# Side-chain replacements in a minibinder against an M17 peptidase N-terminal domain

The target is an M17 family peptidase N-terminal domain-containing protein from Mycobacteriaceae.

Target sequence: MLVSTQPGYPAPTVTVTDSLPFETKGAADEAVLIVPVVSPGDESEPVVAATEPALPAEAVAEIESGLRALNAKGGSEQVNRLVVASLPVASVLTVGLGKARDSWPADLVRRAAGTAARSLNGTAEVVSTLAGLPGEPDEDVVAAAVEGLLL

Starting binder sequence: QFNIKRLYIYPLSFDEEEFEKNPEAEKLYRRKLFVILKAIERVEDLLAPIDGYKFTVELERKRRR

A model of the two together, with the target as the first chain:
């Protein structure tokens, strides 16, 4: 016997995009943007991880300032919610990846995505930058970023 | 997640000026797109047997006007 709290819910639509949807469709009042963050050093304040595409510099500065105000860190799988005035989304969800890296293991990305997903309870629209982490294009890492959000 | 209706994956940067100046940038963009679409297909195949989970994959690329 399957025990599910939400049997029969429609499957999500997954869209690959090279532009932020809210930039082409106006304000996205209900959307949450997932942004990875790192801790560059032991005492270091959290930094928005480099992604392709890069977020606007003003938004990055606002996110980092907000994390400092919360005394938040970029520790692995730590999450924080922020209202970011310079982005037309309902909020930003930051997910910690630990220390900065040139490339990211798929299992780390999958777990970060899963942690983020559990913090998204009730959110219908999600924009994720986790598939844009730096490094050689890697099918395993991209799949992990998506899989973790959906499982 | 059982509540997500629309998931946008934002892993690409389309920059026509950069592609004109640096052909390697366009080549990398095309490789990234290919890898991403293969990864999505793989996730779709993985999730297909799960009862109640079936999702639609769309590609939405920046268009000039």
């Amino acid at each position: 016997m399957l025990v599910s709290t939400q049997p029969g819910y429609p499957a999500p639509t997954v869209t690959v995009t090279d532009s932020l949807p809210f930039e082409t469709k106006g304000a996205a009042d209900e959307a949450v943007l997932i942004v990875p963050v790192v801790s560059p050093g032991d005492e270091s304040e959290p930094v928005v991880a480099a992604t392709e595409p890069a977020l606007p510099a003003e938004a990055v500065a606002e996110i980092e300032s907000g994390l400092r105000a919360l005394n938040a860190k970029g520790g692995s799988e730590q999450v924080n919610r922020l209202v970011v005035a310079s982005l037309p989304v309902a909020s930003v969800l930051t997910v910690g990846l630990g220390k900065a890296r040139d490339s990211w293991p798929a299992d780390l990305v999958r777990r970060a995505a899963g942690t983020a997903a559990r913090s998204l309870n009730g959110t219908a629209e999600v924009v994720s930058t986790l598939a844009g982490l730096p490094g050689e294009p890697d099918e395993d890492v991209v799949a992990a970023a998506v899989e973790g959000l959906l499982l | 997640q059982f509540n997500i209706k629309r998931l946008y994956i934002y892993p690409l940067s389309f920059d026509e000026e950069e592609f004109e100046k640096n052909p390697e940038a366009e080549k990398l963009y095309r490789r990234k797109l290919f890898v991403i679409l293969k990864a999505i297909e793989r996730v779709e195949d993985l999730l297909a047997p799960i009862d109640g989970y079936k999702f639609t994959v769309e590609l939405e690329r920046k268009r000039r006007r």

All structures here are computer models, and every effect on binding is predicted from them rather than measured.

## 1. Val35→Gly and Ala39→Met

Val35→Gly and Ala39→Met, both in the binder's second helix, come out far behind the starting design in the prediction. Originally, Val35 rests on target Pro137, Asp138 and Glu139, and Ala39 on target Glu139, Val142 and Ala143. The variant cannot be placed reliably, so we can only infer that glycine loosens the helix or methionine crowds a tight spot.

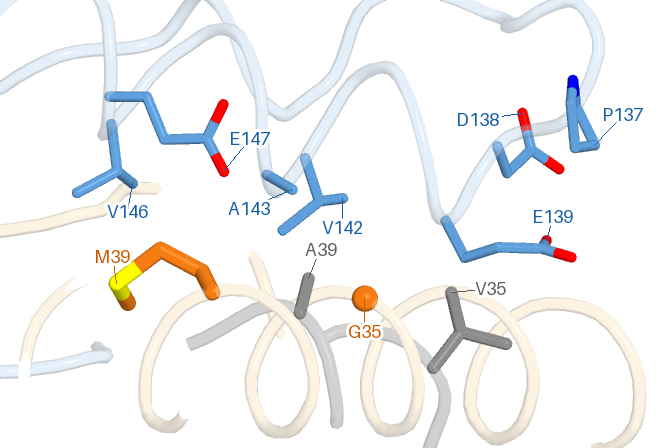
Val35→Gly and Ala39→Met near target Pro137, Glu139, Val142 and Ala143, with old side chains gray, new ones orange and target residues blue. Throughout, dashed lines are the polar contacts of just the one model drawn; the discussion ignores those that don't recur across predictions.

## 2. Ala39→Asp and Leu47→Phe

The calculation strongly disfavors Ala39→Asp with Leu47→Phe. Leu47, further along the same helix, normally meets target Leu150 and Leu151. No trustworthy pose emerges. Aspartate would bring negative charge beside target Glu139, and phenylalanine may be too bulky; either could be responsible.

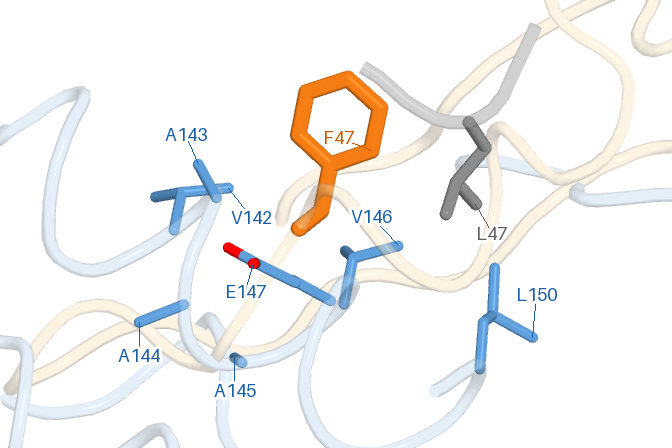
Leu47→Phe, with the variant laid onto the earlier pose, near target Val146, Glu147 and Leu150.

## 3. Leu12→Phe, Leu28→Phe and Ala39→Gly

Leu12→Phe, Leu28→Phe and Ala39→Gly together score far below the start, which remains the working design. There, loop residue Leu12 touches target Asp18 and helical Leu28 touches target Pro137. The variant's placement is again uncertain. Alanine 39 has been lost in each design so far, which makes it a suspect, though always alongside other replacements.

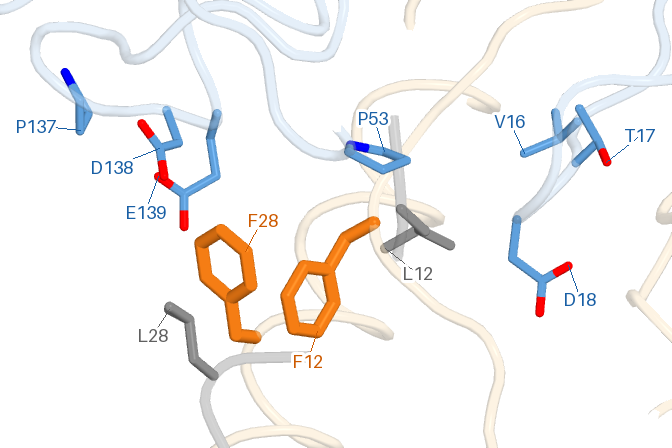
Leu12→Phe and Leu28→Phe near target Asp18, Pro53 and Pro137.

## 4. Phe2→Asn, Glu58→Lys and Arg61→Gln

Predicted affinity is higher with Phe2→Asn, Glu58→Lys and Arg61→Gln, and this becomes the working design. Binder positions 2 and 61 only graze the target, before and after. In the second strand, position 58 trades backbone hydrogen bonds with target Val14 and Val16 for bonds with Val16 and Thr17, suggesting a shift in strand pairing. Binder Ile9 and Ile40 gain packing on target Val16, and binder Arg31 forms a salt bridge with target Glu136. Lysine may suit this acidic target better than glutamate, but the replacements share the credit.

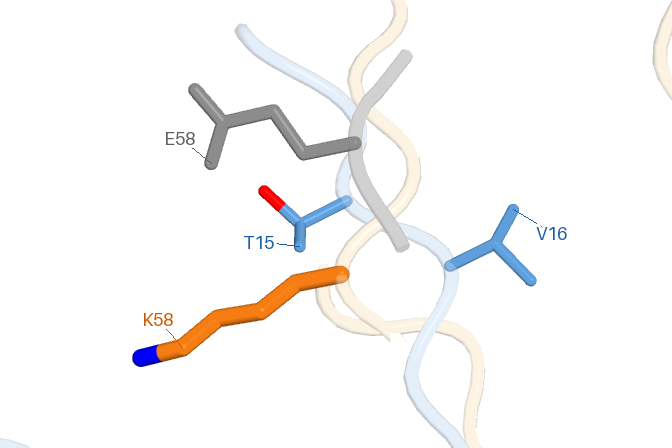
Glu58→Lys beside target Thr15 and Val16, with the old binder laid onto the new pose.

## 5. Val35→Ala and Arg42→Val

Val35→Ala and Arg42→Val are predicted to destabilize the complex. Alanine still reaches target Glu139 but gives up Pro137 and Asp138, while valine loses the arginine's salt bridges to target Glu139 and Asp140. Both thin the helix's contact with this acidic stretch, and their effects cannot be separated here.

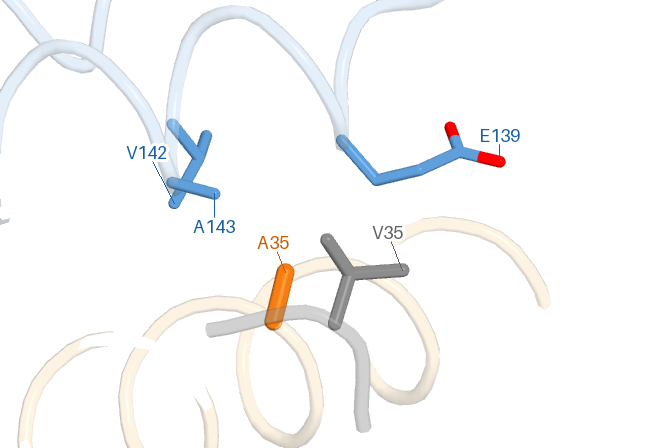
Val35→Ala near target Glu139, Val142 and Ala143, with the old binder laid onto the new pose.

## 6. Tyr10→Met, Arg31→Leu and Lys32→Leu

With Tyr10→Met, Arg31→Leu and Lys32→Leu, the binder scores below the working design. Just past the first strand, methionine keeps the backbone bond to target Ser128 but loses tyrosine's packing on target Thr17 and Asp18 and its hydrogen bond to the Leu20 backbone. In the helix, Leu31 forfeits the salt bridge to target Glu136, and Leu32 loses most of lysine's contact with target Glu52 and Pro137. Losing either the ring or the positive charges could explain the result.

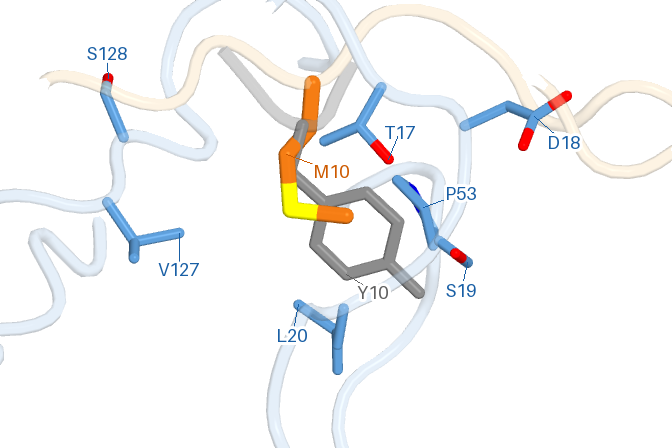
Tyr10→Met among target Thr17, Asp18, Leu20, Pro53 and Ser128.

## 7. Leu7→Phe, Lys58→Val and Gln61→Asn

Leu7→Phe, Lys58→Val and Gln61→Asn leave predicted affinity about the same and are not kept. In the first strand, phenylalanine occupies leucine's hydrophobic site among target Val14, Val126, Leu149 and Leu150, also reaching Pro12. Binder Val58 keeps lysine's backbone bonds and touches target Thr15, while Asn61 stays peripheral. A positive charge at binder position 58 seems dispensable.

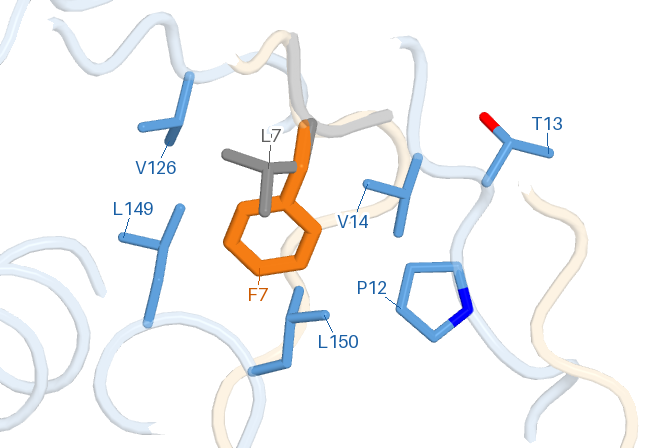
Leu7→Phe among target Pro12, Val14, Val126, Leu149 and Leu150.

## 8. Lys5→His and Leu59→Met

The loop replacements Lys5→His and Leu59→Met score level with the working design, which stays. Histidine retains the bonds to target Thr13 and Ala124, as expected for bonds made through the backbone. Binder position 59 exchanges contact with target Asp18 for Val16, without evident benefit.

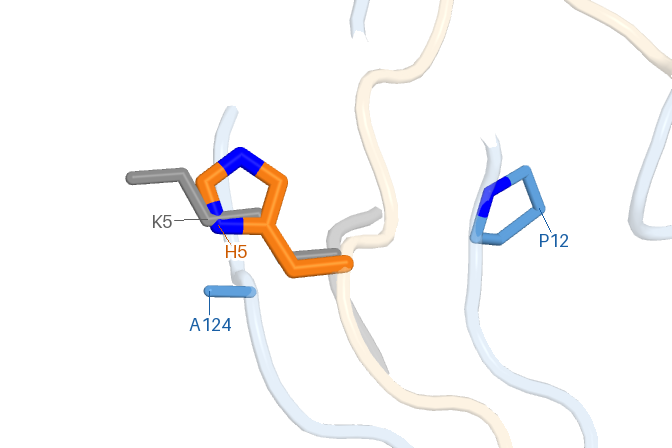
Lys5→His beside target Pro12 and Ala124.

## 9. Phe14→Tyr, Arg42→Asn and Gln61→Lys

The calculation is essentially indifferent to Phe14→Tyr, Arg42→Asn and Gln61→Lys, so they are set aside. Tyrosine preserves the loop's packing and backbone bond with target Asp18, and binder Lys61 finds no lasting partner. Asparagine loses the salt bridges to target Glu139 and Asp140. Those bridges therefore look expendable, pointing to Val35→Ala, or valine's poor fit in a helix, as the trouble in design 5.

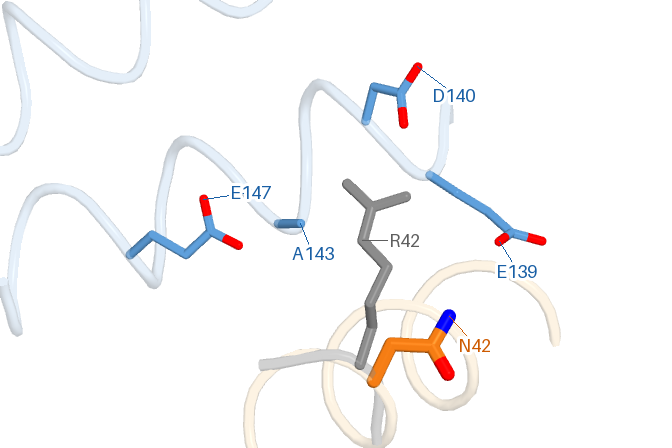
Arg42→Asn near target Glu139, Asp140 and Ala143.

## 10. Asn2→Trp and Gln61→Asn

Asn2→Trp with Gln61→Asn makes no appreciable difference to the prediction and is not carried forward. Near the binder's N-terminus, tryptophan lies against target Ala117 and Arg118, where asparagine hardly made contact. Binder position 61 still only brushes target Asp18. Extra packing at a probably mobile chain end may be worth little.

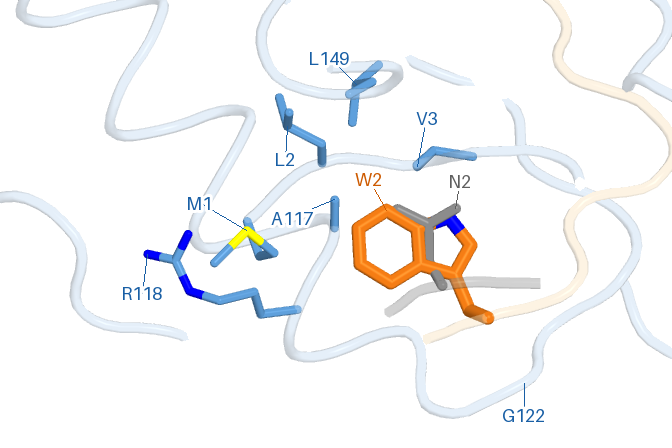
Asn2→Trp near target Ala117, Arg118 and Leu149.

## 11. Lys5→Gln and Glu60→Lys

Lys5→Gln and Glu60→Lys come out ahead in the prediction, and both enter the working design. Glutamine makes the same contacts as before with target Thr13 and Ala124. In the loop after the second strand, Lys60 keeps the backbone bond to target Asp18 and adds packing on Ser19. Reversing a negative charge beside that aspartate is a plausible source of the gain, although neither replacement is tested alone.

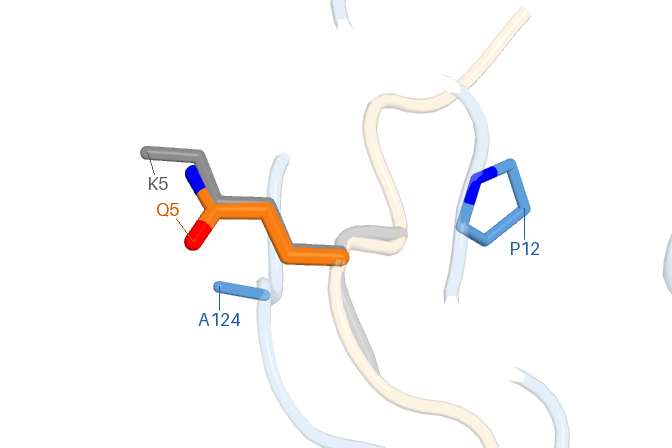
Lys5→Gln beside target Pro12 and Ala124.

## 12. Tyr8→Met and Phe55→Arg

Predicted affinity is much lower with Tyr8→Met and Phe55→Arg, one in each binder strand. Methionine preserves the backbone bonds to target Val126 and Ser128 and the packing on Pro21 and Val127, exchanging Thr15 for Thr17. Arginine abandons phenylalanine's contact with target Val14, and nearby binder Tyr53 comes off target Leu150. A charged side chain probably suits this hydrophobic patch poorly, but the loss of Tyr8 may also count.

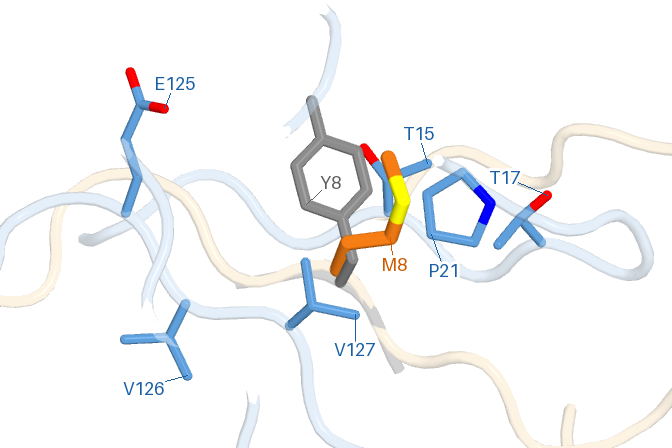
Tyr8→Met among target Thr15, Thr17, Pro21 and Val127.

## 13. Lys60→Arg, Gln61→Arg and Arg63→Lys

Lys60→Arg, Gln61→Arg and Arg63→Lys, in the binder's tail, score about even with the working design and are not adopted. Arg60 keeps lysine's contacts with target Asp18 and Ser19 and adds a salt bridge to Glu23, perhaps too exposed to matter. The other two positions have no persistent target contact in either design.

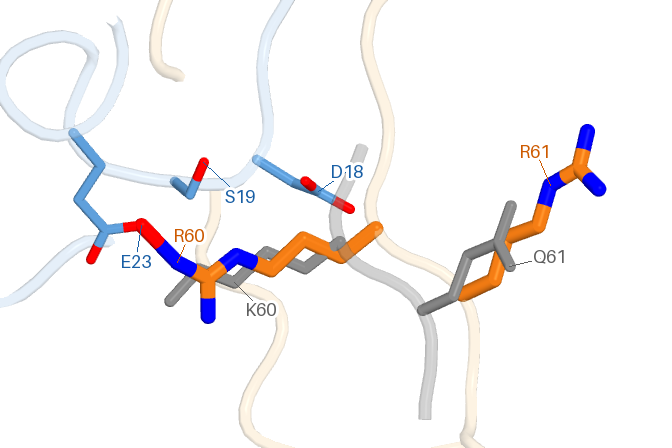
Lys60→Arg and Gln61→Arg near target Asp18, Ser19 and Glu23.

## 14. Tyr8→Met, Phe55→Arg and Lys60→Arg

Combining Tyr8→Met, Phe55→Arg and Lys60→Arg is heavily disfavored by the calculation. Met8 again keeps most of tyrosine's contacts, while Arg55 scarcely reaches target Val14. Arg60 holds its backbone bond and packs against target Asp18 instead of Ser19, evidently without rescuing the pair from design 12.

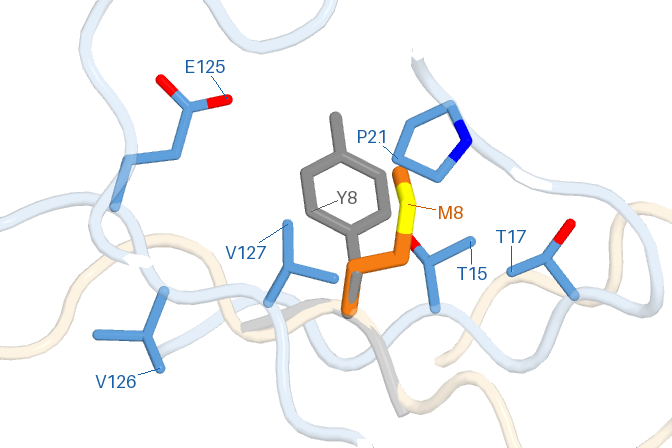
Tyr8→Met with target Thr15, Thr17, Pro21 and Val127 around it.

## 15. Phe55→Arg, Lys60→Arg and Gln61→Arg

Phe55→Arg, Lys60→Arg and Gln61→Arg fall behind the working design in the prediction. Binder Arg60 retains lysine's contacts and Arg61 makes none. Arg55 does lie against target Val14 here, but binder Tyr53 loses target Ala11 and Leu150. Since both tail replacements were tolerated in design 13, Phe55→Arg is the likely cause.

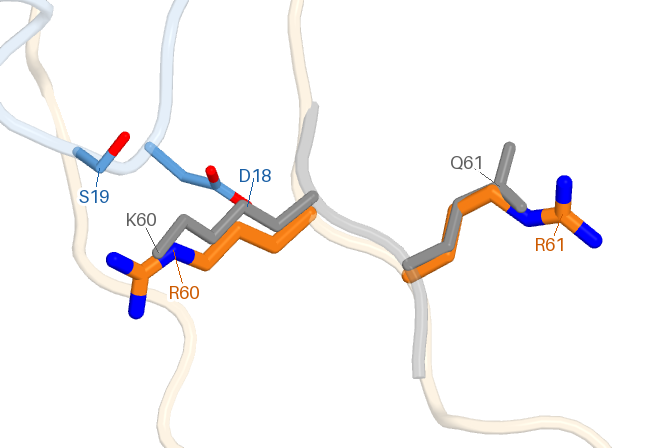
Lys60→Arg and Gln61→Arg beside target Asp18 and Ser19.

## 16. Arg6→Asn and Lys60→Arg

Predicted affinity hardly moves with Arg6→Asn and Lys60→Arg, and the working design stands. In the first strand, asparagine keeps the backbone bonds to target Ala124 and Val126 and substitutes a hydrogen bond for the salt bridge to Glu125. Arg60 contacts the target as lysine did. A neutral polar side chain seems adequate at binder position 6 in this setting.

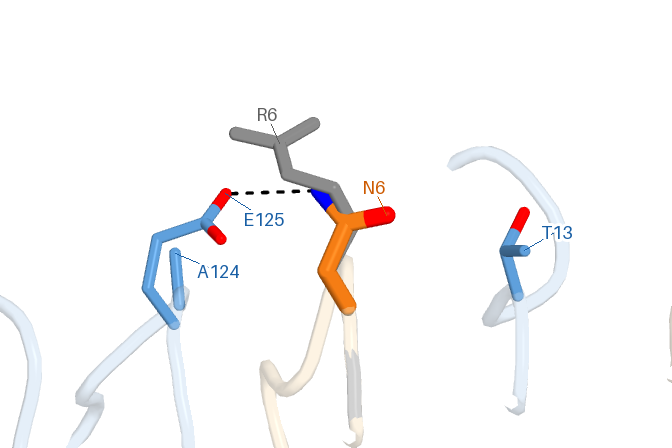
Arg6→Asn near target Thr13, Ala124 and Glu125.

## 17. Phe55→Arg and Gln61→Arg

Phe55→Arg with Gln61→Arg is predicted to destabilize the complex greatly. Binder Arg61 picks up target Asp18, but Arg55 leaves target Val14, and binder Tyr53 loses target Pro12 and Leu150. With binder Tyr8 intact, this strengthens the inference that arginine at 55 disrupts the local hydrophobic packing. The contacts do not clearly explain why the penalty exceeds that in design 15.

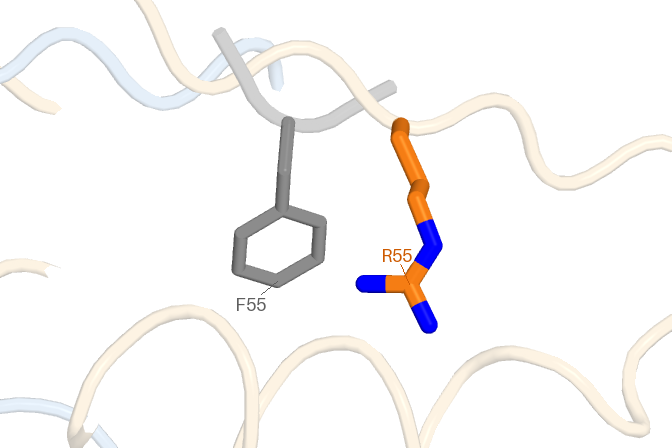
Phe55→Arg, with the old binder laid onto the new pose and no target residue close enough to draw.

## 18. Arg6→Asn and Val35→Ala

Arg6→Asn and Val35→Ala score far below the working design. Asn6 keeps its backbone bonds but makes neither a salt bridge nor a hydrogen bond to target Glu125, and Ala35 again loses target Pro137 and Asp138. The binder shifts, breaking the backbone bond between its Phe14 and target Asp18. Designs 5 and 16 suggest Val35→Ala is the main liability, though the two replacements may compound each other.

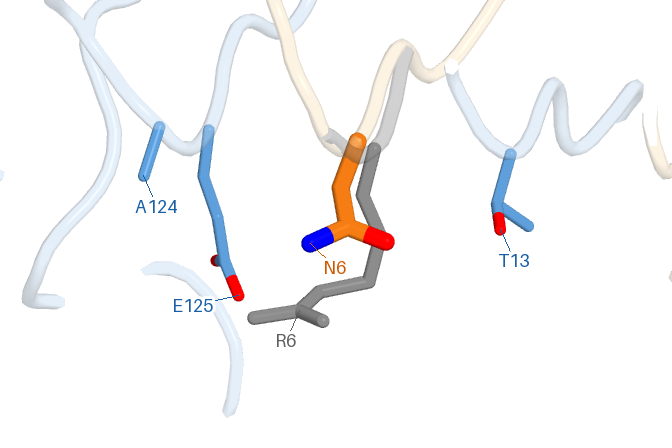
Arg6→Asn alongside target Thr13, Ala124 and Glu125.

## The best design and what the target wants

Design 11 is the best overall, far ahead of the start in the prediction and with a confidently modelled interface. It carries Phe2→Asn, Lys5→Gln, Glu58→Lys, Glu60→Lys and Arg61→Gln.

Final binder sequence: QNNIQRLYIYPLSFDEEEFEKNPEAEKLYRRKLFVILKAIERVEDLLAPIDGYKFTVKLKQKRRR

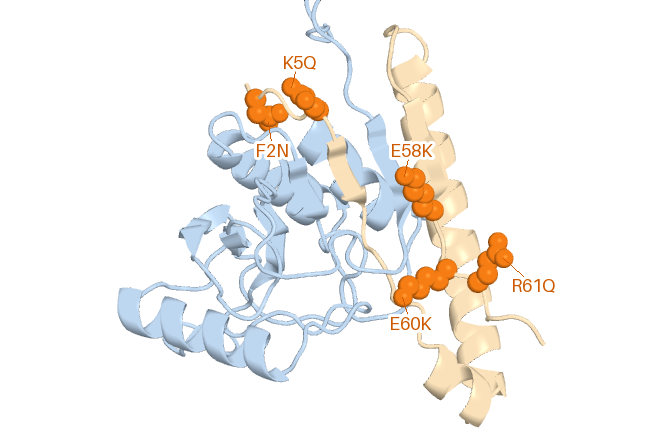
The whole final complex, with the target pale blue, the binder pale orange and side chains that differ from the start as orange spheres.

The predictions favor a binder built on strand pairing. Binder residues 5–10 bond through their backbone to target 13–17 and 124–128, and binder 54–60 runs along target 14–18. Where the backbone does most of the work, as at binder positions 5 and 58, several side chains are accepted.

Hydrophobic side chains support that pairing: leucine or phenylalanine at binder position 7, and phenylalanine rather than arginine at 55, against target Val14. Binder Tyr8 and Tyr10 are worth keeping, although neither was replaced alone. On the binder helix, the favored designs retain Val35 against target 137–139, a small Ala39 against target Val142 and Ala143, and Leu47 against target Leu151. Every design that shrinks Val35 or replaces Ala39 is disfavored, always in combination with other replacements.

Near target Asp18, the predictions favor designs without glutamate at binder positions 58 and 60, with lysine or arginine serving about equally at 60. They also favor the design that keeps binder Arg31 and Lys32 facing target Glu136 and Glu52 over one with leucines there. Salt bridges from binder Arg42 appear optional, and added contacts at either end of the binder bring no clear predicted gain.